Designing a minibinder against a peroxiredoxin

The target is a peroxiredoxin, an enzyme that reduces peroxides. Its binding site consists mostly of loops, with hydrophobic patches bordered by polar residues. The binder is a 66-residue helical protein.

Target sequence: MSVEVGQQAPDATLVSGERKPVKISELRGKTTVLAFFPAAFTGTCTKEMCRFRDDYTRLDALKAQVIGISADTPFTLAEWGKQLNLKQLMWSDFNHEAMKAYGVHDGAFLGGLLNGIARRSVFVIDRSGNVVYKWIADKPGVEPPYEEVEAAVRRAG

Starting binder: SYFRRAVRDIAGLTVNYDDDEAEIYAAYYLVPYAFKQGMSGAEFQDLLDRVVAAANEERRERRARQ

Computed backbone of the complex, before any changes:
């Protein structure tokens, strides 16, 4: 269940903001930052997605793309992305396939009050589809180490 | 009212969890209502912020009474 640096990135099917099925394997050819987070509209998740939005031009210049991923419906993510003017892709993992494949599924959040959300985490996948960086938050309120993520993106290029 | 019921439910169910966890729960709790009401993202953000603020206050009060 654990994804390790050096392994081929697990594939999974998610739903785009346009309500189309999309696969992680379709992202080959570009360096990809997968940013899992627990819930749209919440404070720490907003800080994180806005930071990746603000870094968008720099990451694009490094030939990297960012995909924000949560268990929210594609409708919720689309509306949130519109409100925040997010530049990165926002993919819904409503069916929990990607978060389970990447070992970041919290299936008993708050003692089971929610049956599945993603732990905040970041994976960097190189152009060949190999995982080159992994970070998983210890607590819901901890933001990713953005400088480490960018360093991993630079190494992957 | 829906607002008061949501605050009571969220505060009670999350009384012993931290504020970030309670906010995450509240976000998912409110979605069906927001969808039924046809809320914009701005309206939903406002509702969530108000519910979280009220629920956190009640959570602190409940913990103080223990």

All structures and outcomes here are computed, not measured, with each binding change reflecting how a structure prediction rates the interface. Edits are always to the binder, and each variant is compared with the parent sequence, the best design so far.

What happens with D20Q, Y25I and Q45T? In helix 2, D20 grazes target T44, P140 and G141, and Y25 lies against target L110, L113 and L114. In helix 3, Q45 contacts target F41 and hydrogen-bonds to its backbone.

Result: The variant ranks far lower, with no reliable pose. The shorter threonine may be unable to reach that backbone.

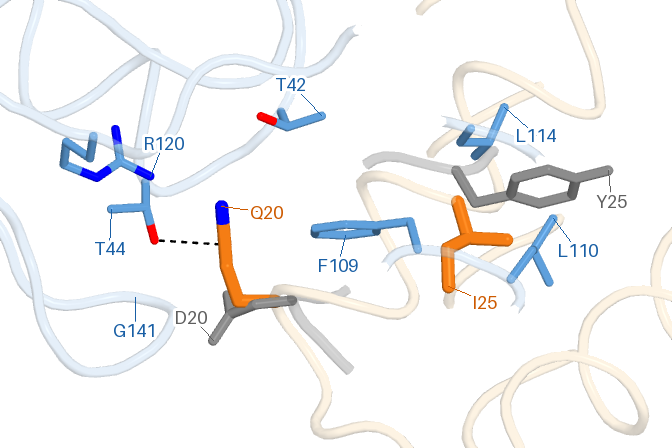
Y25I and D20Q near target T44, L110 and L114, with old side chains gray, new ones orange and target residues blue. Each close-up shows one of several predicted models, with close polar atoms joined by dashes; the text follows the consensus of the predictions, so the two can differ.

How do Y17L and Y28H fare? Loop residue Y17 touches target L110. Y28, in helix 2, hydrogen-bonds to the target's P38 backbone and contacts A39, D72, L114 and I117.

Result: The pair is predicted to be highly damaging, and placement becomes uncertain. Histidine may be too short to span this pocket.

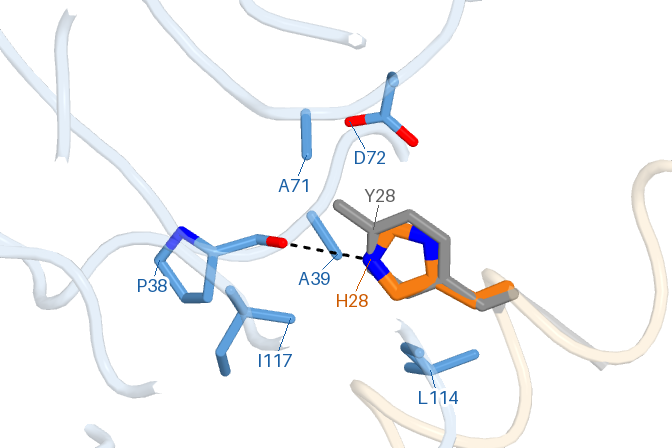
Y28H with target P38, D72 and L114.

What about E21M, Y28I and Q45L? E21, in helix 2, rests against target F109 and L110, while Y28 and Q45 both bond to the target's backbone.

Result: This combination ranks much lower and has no dependable pose. Neither isoleucine nor leucine can make those side-chain hydrogen bonds, a possible cause.

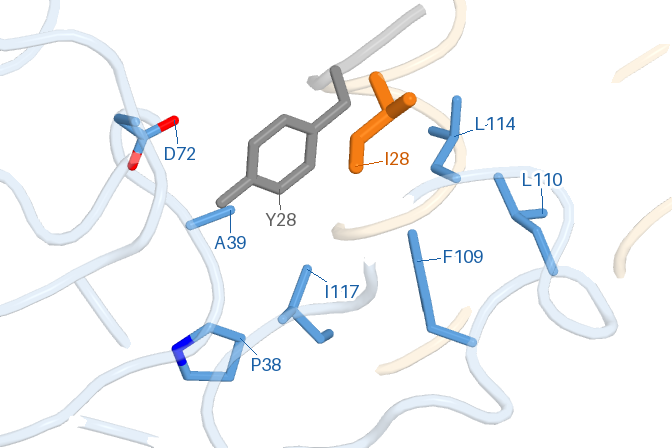
Y28I with target P38, D72 and I117.

What follows from E21K, Q45Y and L48A? E21 touches target F109 and L110, while Q45 and its helix 3 neighbour L48 meet target F41.

Result: The edits are predicted to be strongly deleterious. The pose is unresolved, perhaps because a bulky tyrosine and a small alanine fit F41 poorly.

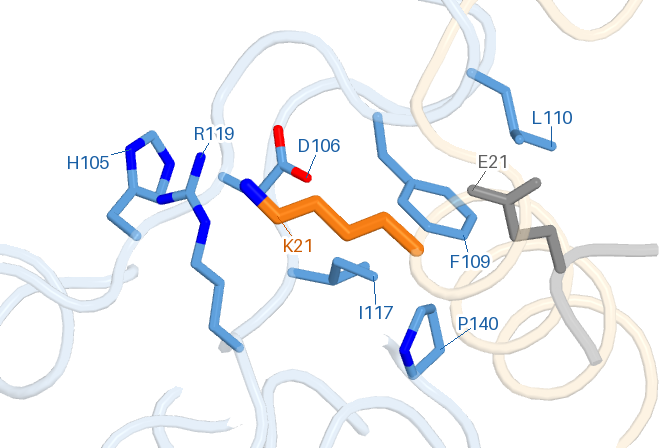
E21K, overlaid on the parent's pose, near target F109 and L110.

How do E23Q and I24D compare? In helix 2, E23 contacts target T42 and bonds to the G43 backbone. I24 sits among target P38, A39, F109 and P140.

Result: They rank far below the parent sequence, without a trustworthy pose. Burying aspartate among nonpolar residues is probably costly.

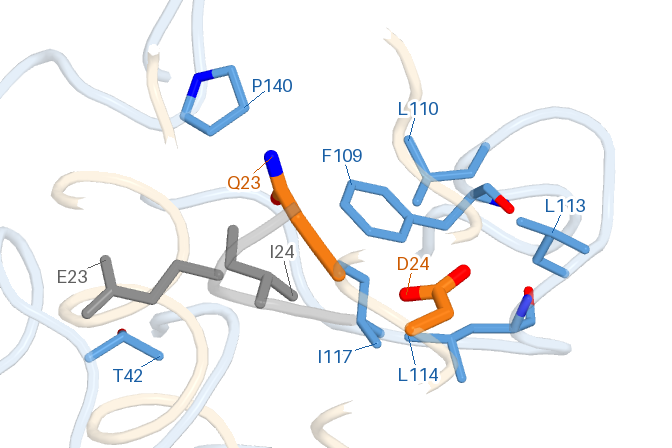
I24D and E23Q, overlaid on the parent's pose, near target T42, F109 and P140.

What do L13Y, E21R and I24L do? L13, in helix 1, touches target L113, and E21 and I24 both meet target F109.

Result: A large loss is predicted, and the binder has no clear placement. Leucine preserves hydrophobicity at 24, so its shape or the other edits may be responsible.

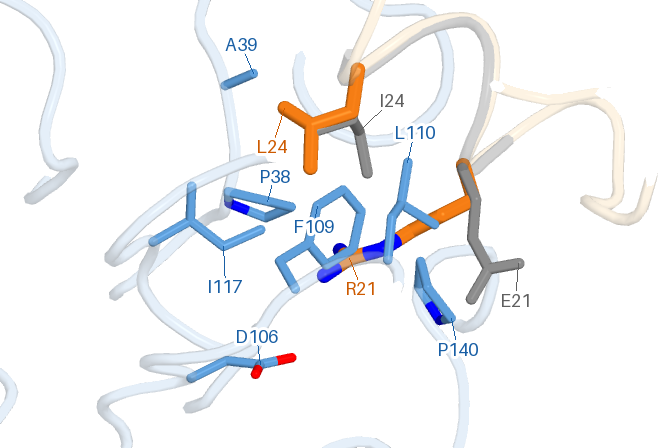
I24L and E21R, overlaid on the parent's pose, near target P38, F109 and L110.

What happens with Y25M and Y28A? Both tyrosines touch target L114, with Y25 also reaching L110 and L113, and Y28 reaching P38 and D72.

Result: The variant ranks much lower, its pose in doubt. Alanine probably leaves the pocket around position 28 empty.

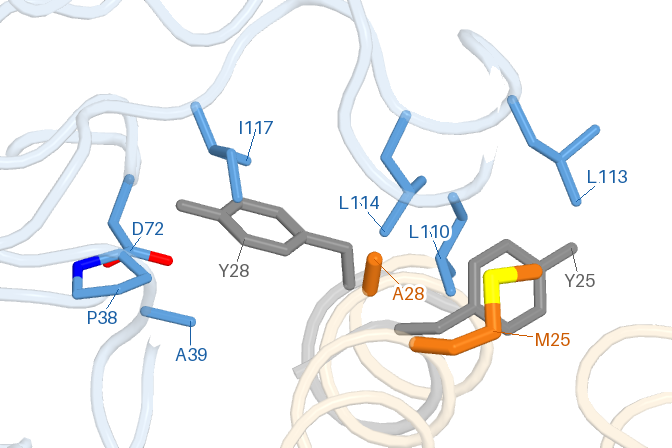
Y28A and Y25M with target D72, L110 and L114.

How do E21D and Y28H fare? E21 lies against target F109 and L110, and Y28 bonds to the target's P38 backbone.

Result: These edits are predicted to be severely damaging, with no convincing pose. Both shorten a contacting side chain, which may limit its reach.

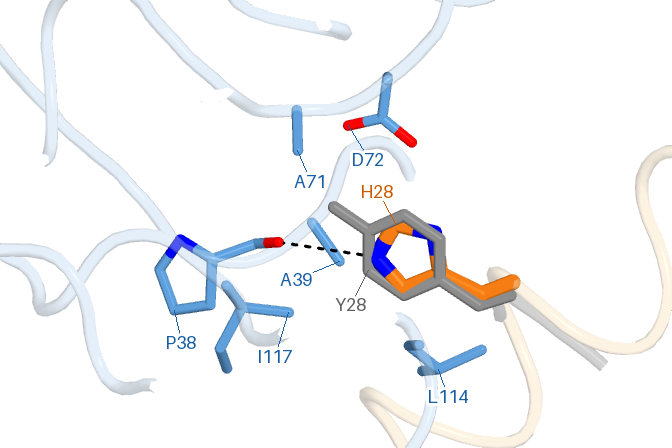
Y28H with target P38, A39 and D72.

What about E21A and Y25K? E21 and Y25 together cover target F109, L110, L113 and L114.

Result: The ranking falls sharply, and no pose is credible. Trimming one side chain and charging the other may leave this hydrophobic patch poorly covered.

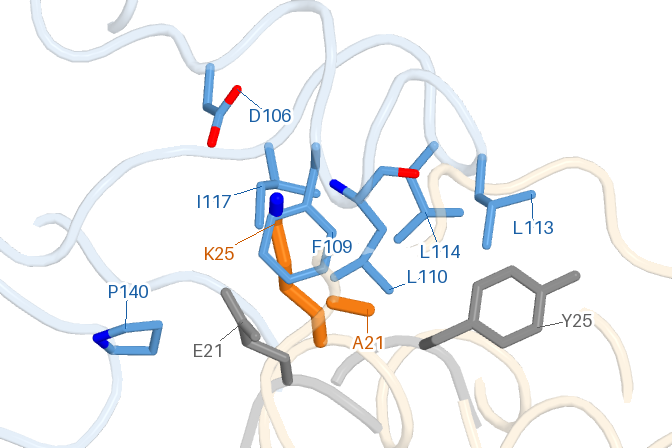
Y25K and E21A, overlaid on the parent's pose, near target F109, L110 and L114.

What follows from Y25M, S40H and F44M? Y25 meets the target's leucines, loop residue S40 brushes target E79, and F44 in helix 3 contacts target F41.

Result: The set is predicted to be strongly deleterious, and docking is uncertain. Losing the aromatic pairing with F41 may contribute.

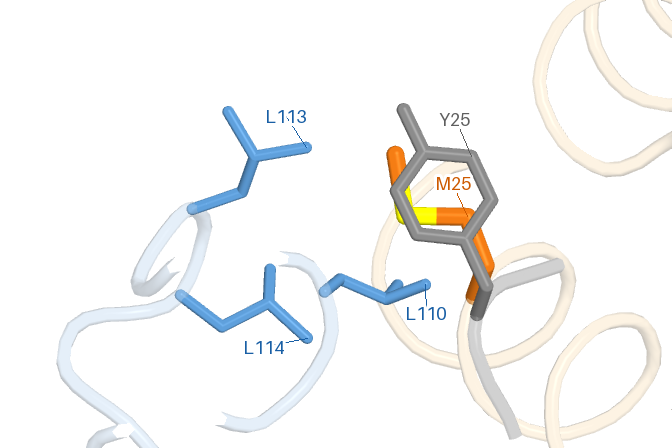
Y25M with target L110, L113 and L114.

How do Y17E and I24K compare? Y17 touches target L110, and I24 nestles among target P38, A39, F109 and P140.

Result: They rank far lower, leaving no reliable pose. Both put charge against nonpolar surface, a likely penalty.

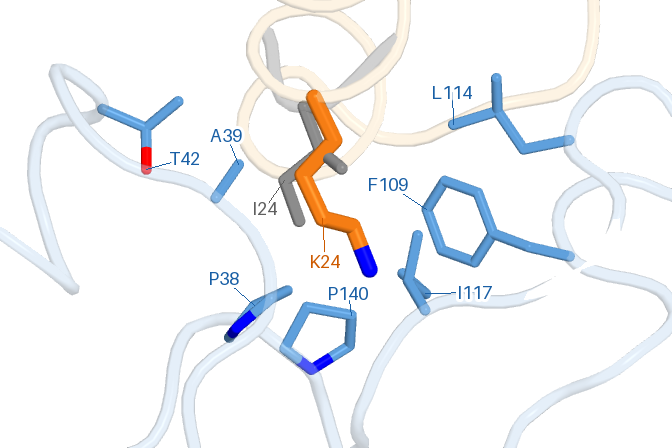
I24K, overlaid on the parent's pose, near target P38, F109 and P140.

What do Y28K and V31T do? Y28 bonds to the target's P38 backbone and contacts A39, D72, L114 and I117. V31, a turn further along helix 2, grazes target T76.

Result: The pair is predicted to be beneficial and becomes the parent sequence. K28 keeps contact with target A39 and L114 and forms a salt bridge with D72, while T31 has no consistent partner. The charge pair plausibly compensates for the lost ring, although neither edit is tested alone.

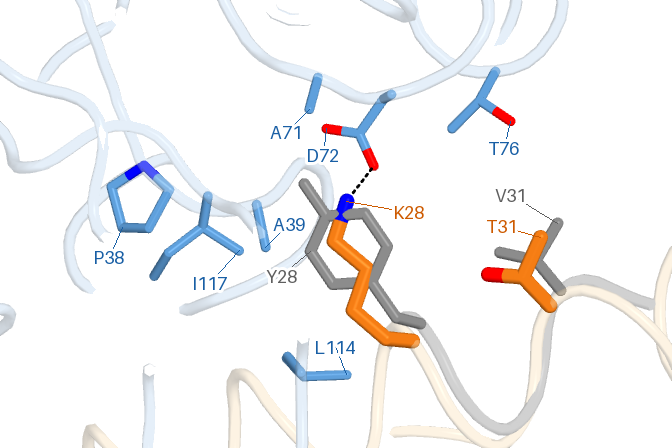
Y28K and V31T with target A39, D72, T76 and L114.

What happens with D20F, K28R and L48M? D20 now rests on target G141, K28 pairs with target D72, and L48 contacts target F41.

Result: The variant ranks far lower. F20 reaches target P38, F109 and P140, binder F35 meets target T76, and R28 keeps the salt bridge and bonds to the P38 backbone. However, M48 only skims F41, binder E21 and I24 lose P140, and Y25 loses L113. The new ring may displace established contacts.

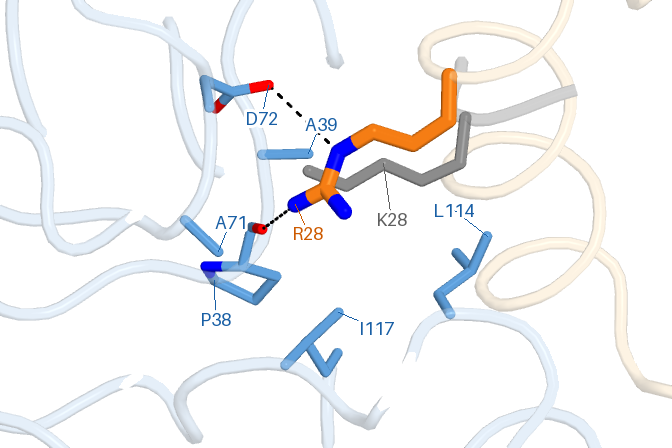
K28R with target P38, A71, D72 and L114.

How do Y17W, I24L and Y25D fare? Y17 and Y25 share target L110, and I24 sits beside target P38 and F109.

Result: They are predicted to be highly damaging, with placement unresolved. Aspartate is probably a poor partner for the target's leucines.

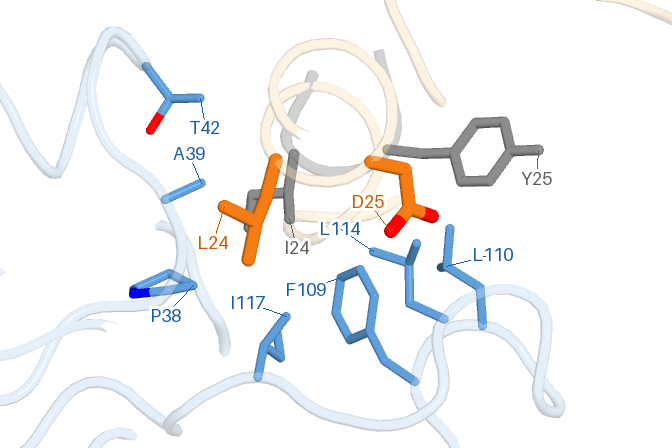
I24L and Y25D, overlaid on the parent's pose, near target F109, L110 and L114.

What about E21K, E23D and F44K? E21 touches target F109, L110 and P140, E23 bonds to the target's G43 backbone, and F44 meets target F41.

Result: The ranking drops steeply, with no dependable pose. Aspartate may fall short of G43, and lysine may suit F41 poorly.

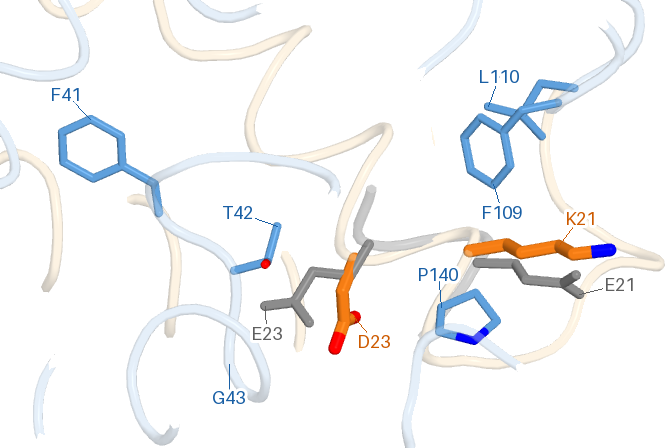
E21K and E23D with target T42, G43 and F109.

What follows from L13V, A42E and Q45E? L13 contacts target L113. In helix 3, A42 brushes target Q83, and Q45 bonds to the target's F41 backbone.

Result: The edits are predicted to be strongly deleterious. E45 and the backbone of E42 bond to target Q83, but the F41 bond disappears, V13 scarcely reaches L113, and binder E21 loses L110. Charged glutamate cannot donate a hydrogen bond as glutamine does, which may explain the switch in partner.

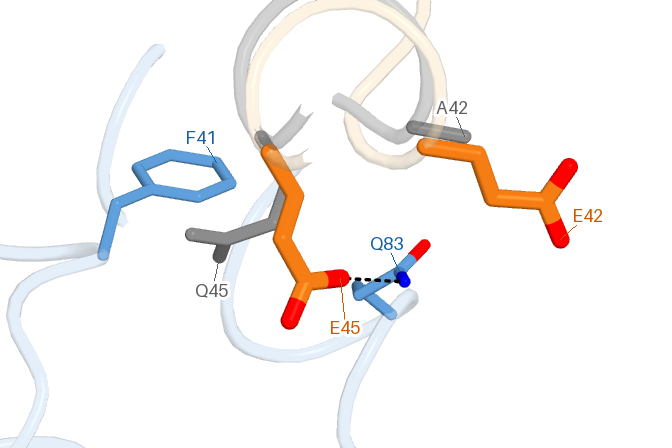
Q45E and A42E with target F41 and Q83.

How do Y25L, K28Y and T31Q compare? Y25 covers target L110, L113 and L114, K28 pairs with target D72, and T31 has no lasting contact.

Result: This variant ranks higher and becomes the parent sequence. Y28 regains its pocket and its bond to the target's P38 backbone, while Q31 hydrogen-bonds to target D72 and T76. L25 retains only L110, which binder T14 now also touches, and binder E21 loses L110 and P140. Glutamine's reach may let the binder engage D72 while keeping the tyrosine, though the edits cannot be separated.

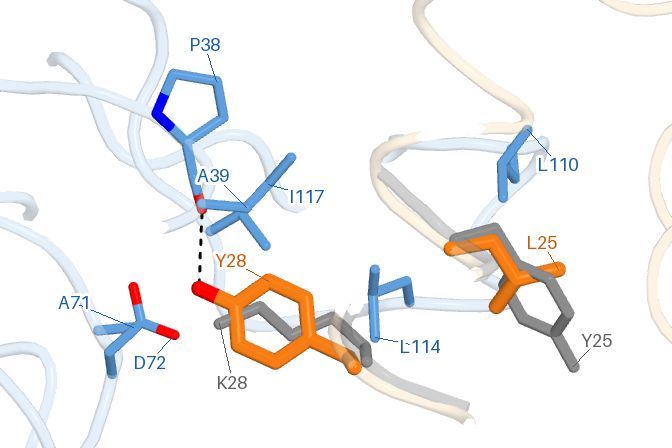
K28Y and Y25L with target P38, D72, L110 and L114.

What do P32D and A42D do? P32, in helix 2, has no persistent target contact, and the backbone of A42 now bonds to target Q83.

Result: The pair ranks much lower. D32 finds no partner, and D42 only grazes Q83. The contacts explain little, though added negative charge may be unfavorable near target D72 and E79.

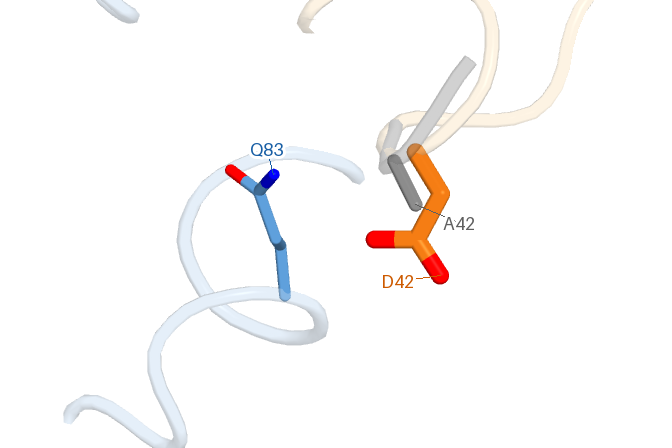
A42D with target Q83.

What happens with E21Q and E23L? E21 touches target F109, while E23 contacts target T42 and bonds to the G43 backbone.

Result: The change is predicted to be severely damaging. Q21 adds target L110, and binder Y28 and Y29 bond to the backbones of target A71 and L113, respectively. L23 keeps T42 but cannot bond to G43, and binder L13, T14 and I24 lose target L113, L110 and P140, respectively. Losing the G43 anchor may let the binder shift.

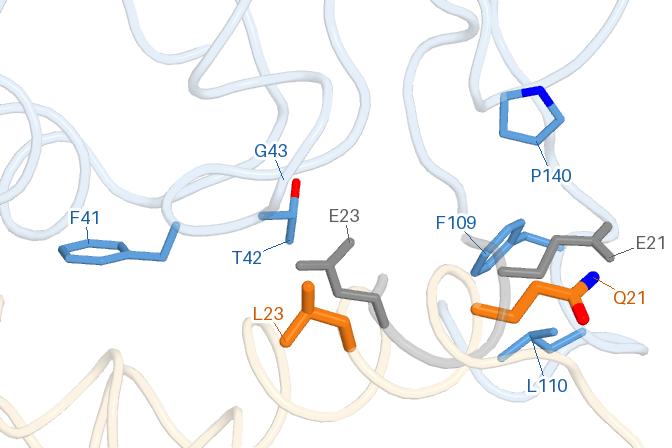
E23L and E21Q with target T42, G43, F109 and L110.

The best design is the Y25L, K28Y, T31Q variant. It ranks far higher than the start and has a confidently predicted interface. Since position 28 returns to tyrosine, its net edits are Y25L and V31Q.

Final binder: SYFRRAVRDIAGLTVNYDDDEAEILAAYYLQPYAFKQGMSGAEFQDLLDRVVAAANEERRERRARQ

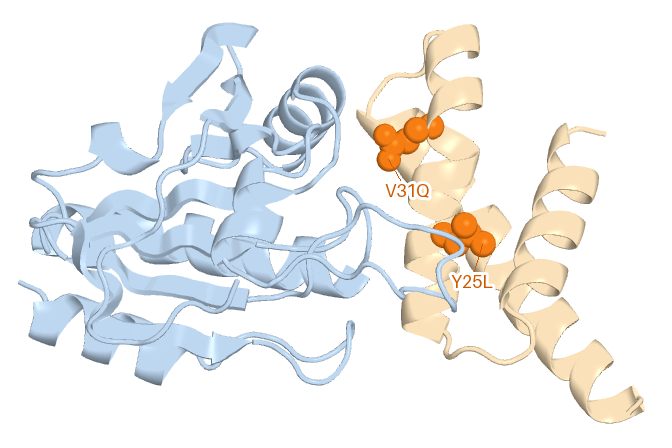
The final complex, with the target pale blue, the binder pale orange and side chains that differ from the start as orange spheres.

Because edits always come in groups, the lessons for individual positions are inferences. The predictions favor a binder centred on helix 2, with isoleucine at 24 among target P38, A39, F109 and P140. Position 28 suits a long side chain with a polar tip: tyrosine bonding to the target's P38 backbone, or lysine pairing with D72. Glutamine at 31 complements the tyrosine by engaging target D72 and T76. Glutamates are favored at 21, beside target F109, and at 23, bonding to the G43 backbone.

On the flanks, the predictions favor hydrophobic cover for the target's leucines from L13, Y17 and a leucine or tyrosine at 25. In helix 3, F44, Q45 and L48 gather around target F41, while the backbones of binder G41 and A42 bond to target E79 and Q83. They disfavor charge at 24, 25 or 44, short side chains at 28, and new contacts gained at the expense of the hydrogen bonds from E23 and Q45.